User: Which surface of the target, a YdhG-like domain-containing protein from Bacteroidota, does this nanobody cover?

Target: MSSKKVDEFLEKLEHPLKEEMMALRDTIMKVHSEITEDVKWGGPSFYYKGDIATFSLRVKDTLTLVFHQAEGLTSGSVLEPASKGKAYAKFKSLDEVEAKSKELQAVIKQWIQLRDKS

Starting nanobody: EVQLVESGGGVVQPGGSLRLSCAASGFLFEFIPLYWYRQAAGIERELIASIDSDGNTDYVDSVKGRFTISRDNSENTMYLQMNSLRAEDTGLYYCASNFLDPFELDDDDFYWGQGTLVTVSS

This is the structural model for those sequences.
């Protein structure tokens, strides 16, 4: 089970922003019952008819959620555009997770709508 | 801090074998993808083999059947077993990893080792 793999990853993870990651995981998974999760590329990754986003753990003071294909995603303050069609959502605290949670879920709903039309 | 250190390079006759190692530290090794690249003189580094966190492997055609990538998660080490070596296999061999899809990142987003030299000559 891919959720078991994410649980195992989190059990072993020593990262200052682990609580933030767990909160974001719950926030993302609540958007739609068909969203699935796995550990890919060294971090928890979320899927709905394509790879939505993956946590990057490169920086210890910032938790980055990397959206692999950000074309058509238009949430202004939560996403920072990046190269090659990607975008980042960055979080430094539980307060930021809560403050950005509504916009993050809106981005994921946009992804779902785009993938359902295809 | 992520560190990747290659070893096992050397001089070998055509048709011989070498086993390269890549010792890794600084992250949860069992959850990261790993790669071998090689660089011949005057040529850009080329990906030759990959192994993901589930143990799925892939190879470029020129090494398929001769090289085997593997990982030992208990020792935080990746290996490249190179058999039936040819002169064209001569080069500097690098291990590498990223925390994202390798085809979506440029070289600046990879962690690289320093390389280990393989020379195949008679």
């Amino acid at each position: 089970m891919s959720s078991k793999k994410v649980d195992e990853f989190l059990e072993k993870l020593e990262h200052p922003l682990k609580e933030e990651m767990m909160a974001l995981r719950d926030t993302i998974m609540k958007v739609h019952s068909e969203i699935t999760e796995d550990v890919k590329w060294g971090g928890p990754s979320f899927y709905y008819k394509g790879d939505i986003a993956t946590f990057s753990l490169r920086v210890k003071d910032t938790l980055t959620l990397v959206f692999h294909q950000a074309e058509g995603l238009t949430s202004g303050s939560v996403l920072e555009p990046a190269s090659k069609g990607k975008a980042y959502a960055k979080f430094k605290s539980l307060d930021e997770v809560e403050a950005k949670s509504k916009e993050l879920q809106a981005v994921i709903k946009q992804w779902i709508q785009l993938r359902d039309k295809s | 801090e992520v560190q990747l250190v290659e070893s096992g390079g050397g001089v070998v006759q055509p048709g011989g074998s070498l086993r390269l190692s890549c010792a890794a530290s600084g992250f949860l090794f069992e959850f990261i993808p790993l790669y071998w690249y090689r660089q011949a003189a005057g040529i850009e580094r080329e990906l030759i083999a990959s192994i993901d966190s589930d143990g799925n492997t892939d190879y470029v055609d020129s090494v398929k059947g001769r090289f085997t990538i593997s990982r030992d998660n208990s020792e935080n080490t990746m290996y490249l077993q190179m058999n039936s070596l040819r002169a064209e296999d001569t080069g500097l061999y690098y291990c590498a990893s990223n925390f994202l899809d390798p085809f979506e990142l440029d070289d600046d987003d990879f962690y690289w080792g320093q390389g280990t030299l393989v020379t195949v000559s008679s």

Expert: It covers a helix near the N-terminus and the adjoining strands and loops. All structures and outcomes here are computed, so statements about binding are predictions from a modeled interface, not measurements. Numbering is sequential along each chain, with no antibody scheme.

In the binder's CDR1 loop, Phe27, Leu28 and Phe31 gather around target Phe9, while Glu30 pairs with target Lys12 and Pro33 rests on target Trp41. In CDR2, Ser53 and Asp54 meet target Lys5. CDR3 reaches target Arg58, Val66 and Lys86.

User: What does the first step, D101Y, do?

Expert: D101Y is predicted to be harmless, and the start remains the running best. Asp101 in CDR3 only grazes target Trp41 and Lys86. Tyrosine lies against target Arg58, but that arginine loses its salt bridge with binder Asp109, so gain and loss may cancel.

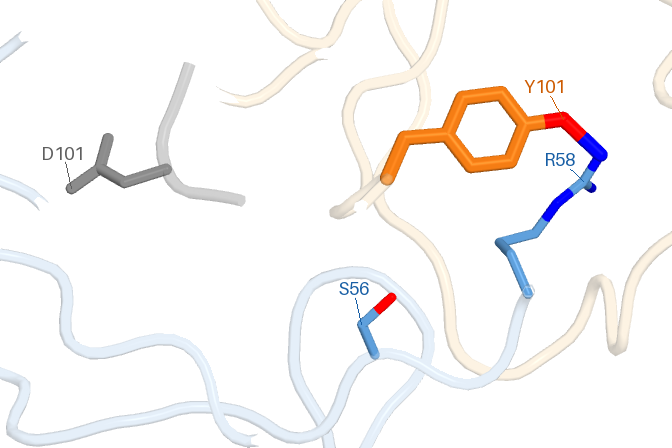
D101Y near target Ser56 and Arg58, with the old binder laid onto the new pose, the old side chain gray, the new one orange and target residues blue. Dashes in these pictures mark polar contacts in a single prediction; the text goes by what most predictions agree on, which may be fewer bonds.

User: What about L28N in CDR1?

Expert: L28N is predicted to be harmful, so leucine stays. It nestles against target Phe9, Lys12 and Leu13, whereas the asparagine variant cannot be placed reliably. A polar amide probably suits this greasy patch poorly.

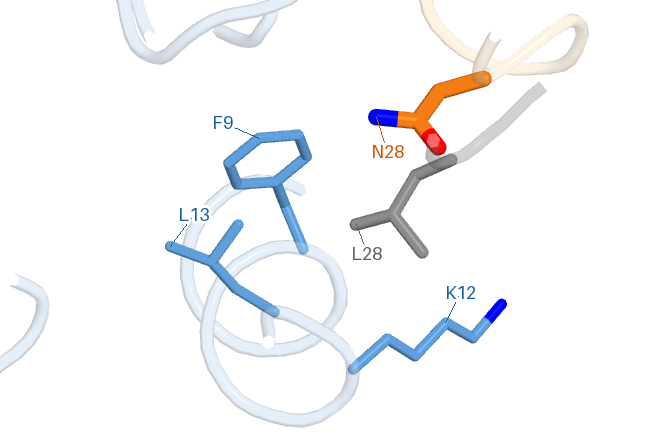
L28N beside target Phe9, Lys12 and Leu13.

User: How does D108F fare?

Expert: This CDR3 mutation is predicted to be harmless, but is not carried forward. Asp108 brushes target Arg58, and phenylalanine finds no lasting partner. Backbone hydrogen bonds appear from binder Leu100 to target Trp41 and from binder Pro102 to target Tyr88, without a net benefit.

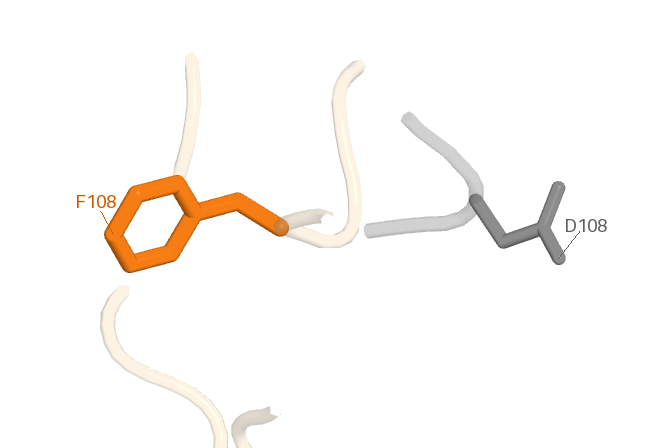
D108F, with no target residue close enough to be drawn.

User: And L100N, in the same loop?

Expert: L100N is predicted to be harmless, leaving the running best unchanged. Leucine's nonpolar contact with target Val66 gives way to a backbone hydrogen bond with target Ser56. The binder shifts, and its Asp109 loses the salt bridge to target Arg58. The altered arrangement seems to serve about equally well.

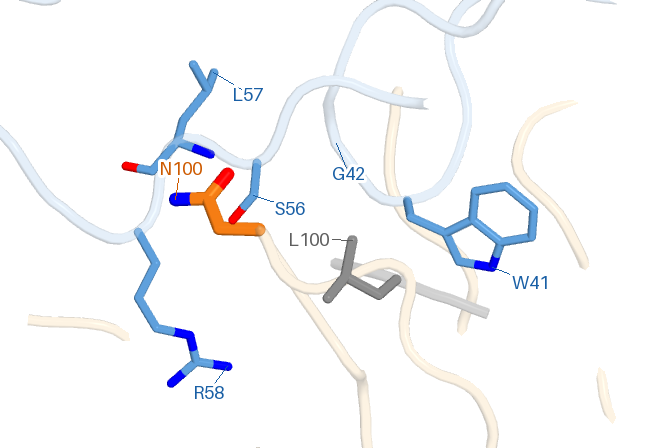
L100N with target Trp41, Gly42, Ser56, Leu57 and Arg58.

User: What happens when D109L removes that aspartate?

Expert: The variant is expected to be neither a stronger nor a weaker binder, and is set aside. Leucine cannot form the salt bridge and only skims target Arg58, while binder Phe99 gains contact with target Gly42. Either the bridge contributes little or the new packing offsets its loss.

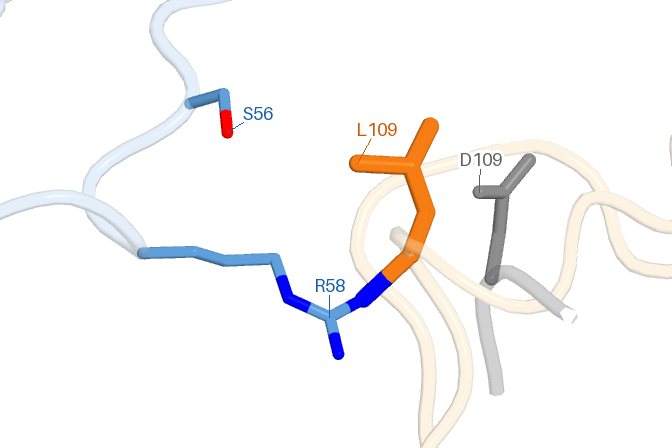
D109L near target Ser56 and Arg58.

User: What does L28G do?

Expert: With L28G, the nanobody is expected to be a weaker binder, so the mutation is dropped. Glycine has no side chain to cover target Phe9, Lys12 and Leu13, and the binder's placement becomes uncertain. Lost hydrophobic packing could explain both this result and the one for asparagine.

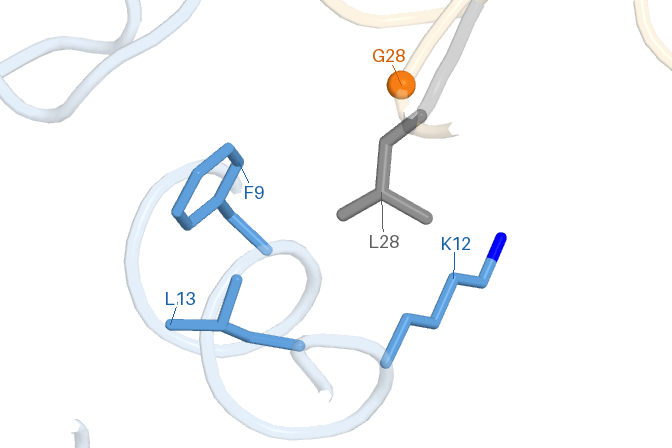
L28G beside target Phe9, Lys12 and Leu13.

User: How does D101P compare?

Expert: D101P is predicted to be helpful and enters the running best. In place of aspartate's faint contacts with target Trp41 and Lys86, proline makes a backbone hydrogen bond to target Tyr88. Its ring restricts the backbone and may hold CDR3 in a suitable shape, which tyrosine at this position would not enforce.

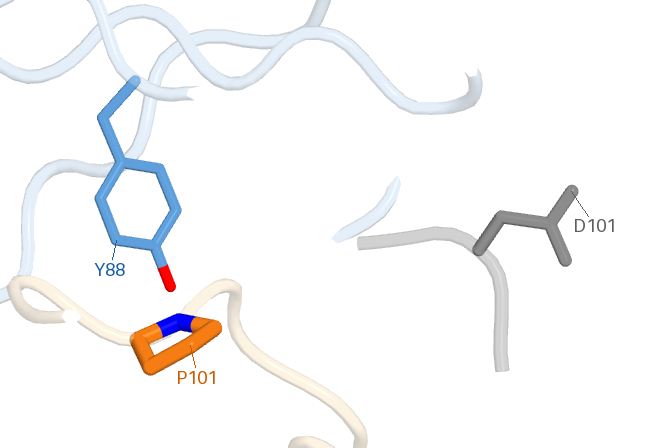
D101P with target Tyr88.

User: With Pro101 in place, what about D54Q in CDR2?

Expert: D54Q is predicted to be harmful and is not kept. Asp54 forms a salt bridge with target Lys5, though it also lies near the like charge of target Asp38. Neutral glutamine yields no dependable pose, suggesting that the attraction matters more than the repulsion.

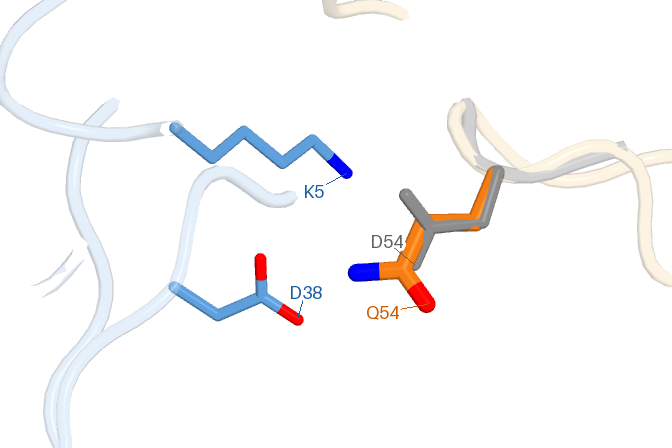
D54Q laid onto the earlier pose, with target Lys5 and Asp38.

User: What comes of N98G in CDR3?

Expert: N98G is predicted to be very helpful, and it joins D101P in the running best. Both asparagine and glycine merely brush target Trp41, so the changes lie elsewhere. Binder Phe99, Leu100 and Pro101 gain packing against target Ser56, Lys86 and Trp41, respectively. Meanwhile, Leu100 leaves target Thr54, and binder Tyr111 loses a hydrogen bond to target Arg58. Glycine's small size and backbone freedom may let its neighbors settle more closely.

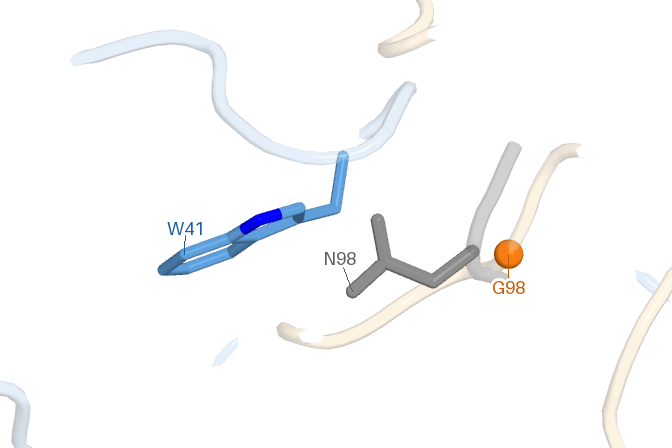
N98G next to target Trp41.

User: And L28D on that design?

Expert: The result is expected to be a much weaker binder, so Leu28 remains. Aspartate hardly reaches target Phe9 and Lys12 and no longer meets Leu13. Binder Phe99 also loses target Ser56, and binder Asp108 loses a backbone hydrogen bond to target Arg58. Even with a lysine nearby, this site appears to prefer a nonpolar side chain to a negative charge.

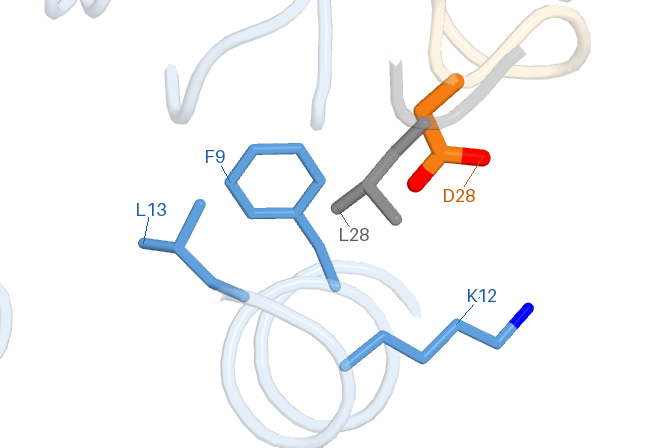
L28D beside target Phe9, Lys12 and Leu13.

User: What is the effect of F31Y in CDR1?

Expert: F31Y is predicted to be very harmful and is left out. Phe31 sits among target Lys5, Phe9 and Val39, with its backbone hydrogen-bonded to that of target Gly42. With tyrosine the pose shifts, and the residue instead makes a backbone hydrogen bond to target Arg58. Binder Phe99 loses target Ser56 and Arg58, and binder Leu100 loses target Lys86. The original pocket may have no room or partner for a hydroxyl.

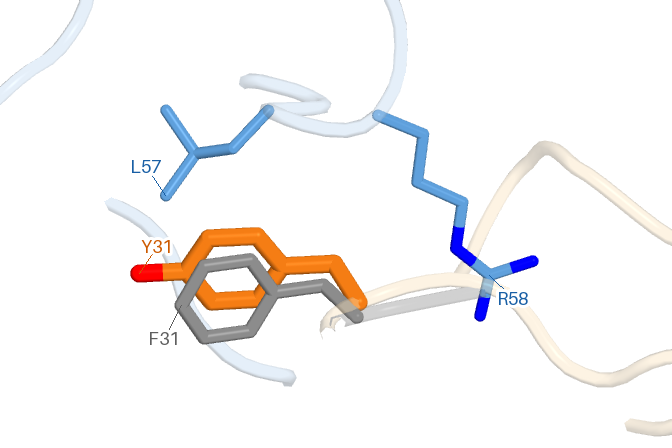
F31Y with target Leu57 and Arg58, the old binder laid onto the new pose.

User: How about D54E?

Expert: D54E is predicted to be very harmful, and aspartate stays. Glutamate retains the charge that pairs with target Lys5, yet no trustworthy pose emerges. Since glutamine and glutamate are both a carbon longer than aspartate, length seems to matter near target Lys5 and Asp38.

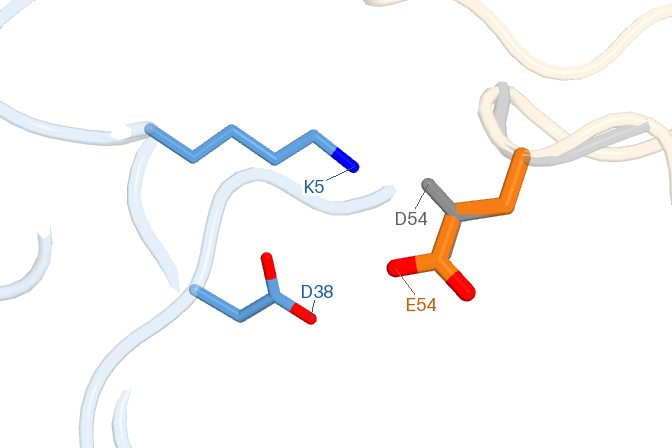
D54E laid onto the earlier pose, with target Lys5 and Asp38.

User: What does the same exchange do in CDR3, as D109E?

Expert: This variant is expected to be a much stronger binder and becomes the running best. Just before this step, Asp109 makes a backbone hydrogen bond to target Arg58. Glutamate lies against that arginine and hydrogen-bonds to target Tyr88, while binder Phe27 picks up contacts with target Phe9, Gly42 and Leu57. Glutamate plausibly supplies reach that aspartate lacks and a polar tip that leucine lacks.

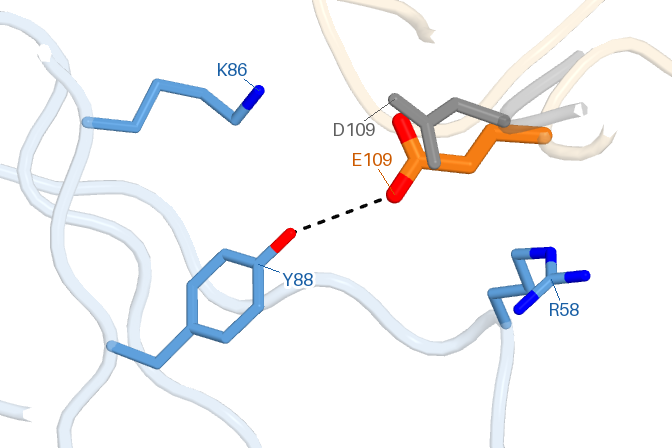
D109E with target Arg58, Lys86 and Tyr88.

User: How does F31Y behave with Glu109 present?

Expert: It is again predicted to be very harmful and is not adopted. Where phenylalanine fits against target Lys5, Phe9 and Val39, tyrosine now leaves the binder without a reliable placement. The extra hydroxyl looks unwelcome in either background.

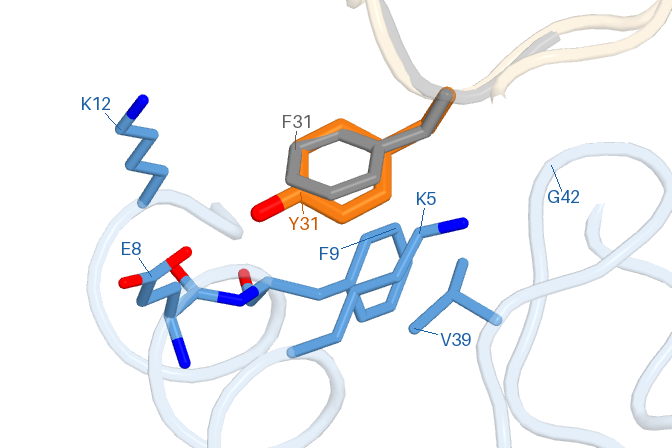
F31Y laid onto the earlier pose, with target Lys5, Phe9, Val39 and Gly42.

User: What about Y111W, at the end of CDR3?

Expert: Y111W is predicted to be harmful, so tyrosine is retained. Tyr111 has only marginal contact with target Arg58, and tryptophan has no consistent partner. These contacts do not explain the decline.

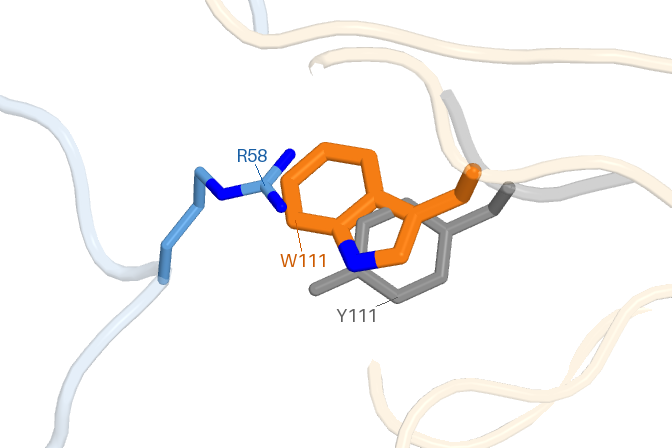
Y111W near target Arg58.

User: And D108L?

Expert: The D108L variant is expected to be a much weaker binder, and the running best holds. Asp108 has no stable target contact in this design. Leucine adds a backbone hydrogen bond to target Arg58, but binder Phe27 loses target Phe9 and Gly42. The cause may be indirect and specific to this side chain or background, since phenylalanine is tolerated here in the starting design.

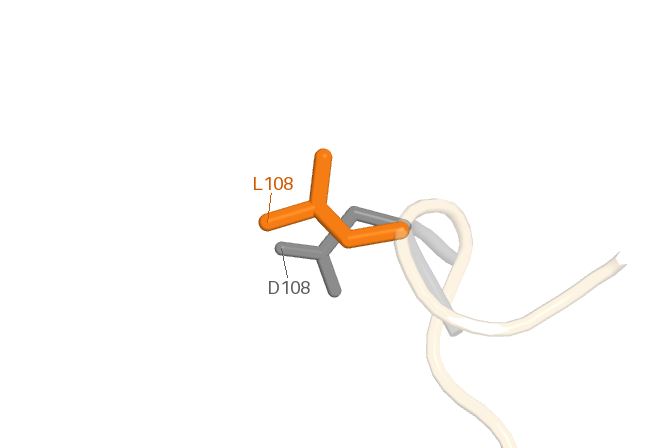
D108L, with no target residue near enough to be drawn.

User: What does F31V do?

Expert: F31V is predicted to be very harmful and is discarded. Valine keeps the backbone bond to target Gly42 and touches target Phe9 and Val39, but not Lys5. Binder Phe27 loses target Phe9, Gly42 and Leu57, and a new salt bridge from binder Glu109 to target Lys86 does not compensate. Valine is probably too small to support the CDR1 cluster.

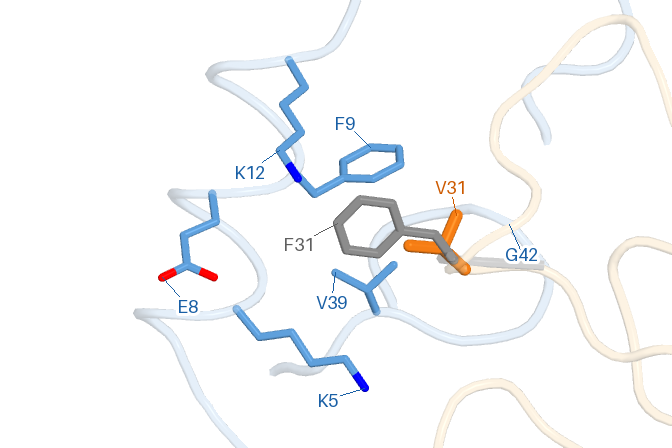
F31V with target Lys5, Phe9, Val39 and Gly42.

User: And F31S?

Expert: With serine, the nanobody is expected to be a much weaker binder, so Phe31 stays. The ring that meets target Lys5, Phe9 and Val39 is gone, and the pose is uncertain. A small polar group presumably leaves the pocket unfilled.

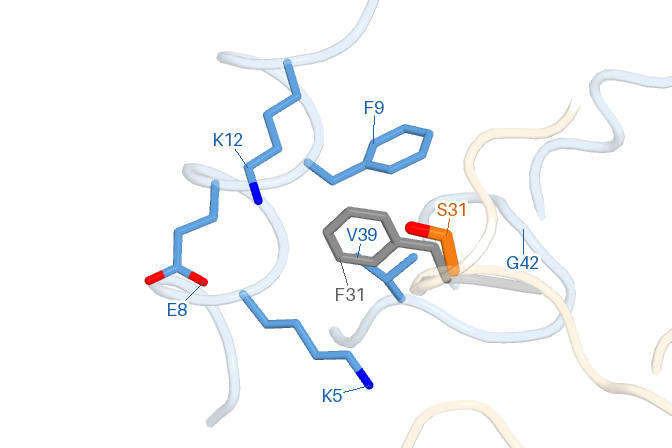
F31S laid onto the earlier pose, with target Lys5, Phe9, Val39 and Gly42.

User: Which design ranks highest overall?

Expert: The one carrying N98G, D101P and D109E. It is expected to be a much stronger binder than the start, and its interface is modeled with confidence.

Final nanobody: EVQLVESGGGVVQPGGSLRLSCAASGFLFEFIPLYWYRQAAGIERELIASIDSDGNTDYVDSVKGRFTISRDNSENTMYLQMNSLRAEDTGLYYCASGFLPPFELDDDEFYWGQGTLVTVSS

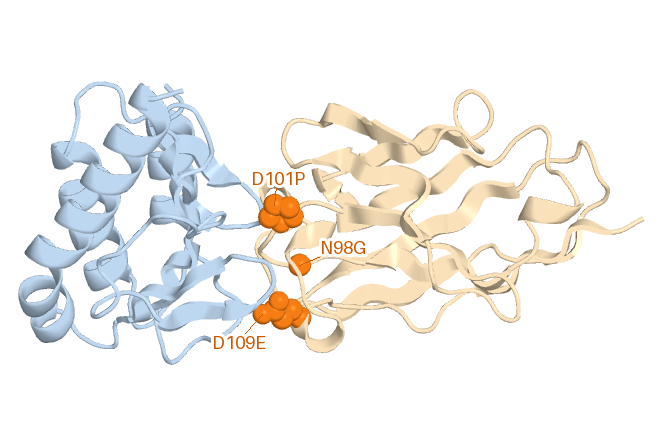
The whole final complex, with the target pale blue, the binder pale orange and the side chains that differ from the start as orange spheres.

User: What does this target want from a binder?

Expert: The predictions favor a hydrophobic cluster around target Phe9, with leucine at binder position 28 and phenylalanine at 31, and a short acidic side chain at 54 facing target Lys5. In CDR3, they favor glycine at 98 and proline at 101, probably for loop shape, and glutamate at 109 to reach target Arg58 and Tyr88. Binder Phe99 also covers target Ser56 to Arg58, and binder Glu104 and Asp106 make polar contacts with target His68 and Lys84, respectively, though no step tests these positions.

The predictions argue against glycine or polar residues at binder position 28, smaller or hydroxyl-bearing residues at 31, and longer side chains at 54. Leucine at 108 and tryptophan at 111 are also disfavored in the final design, even though those positions have little contact with the target.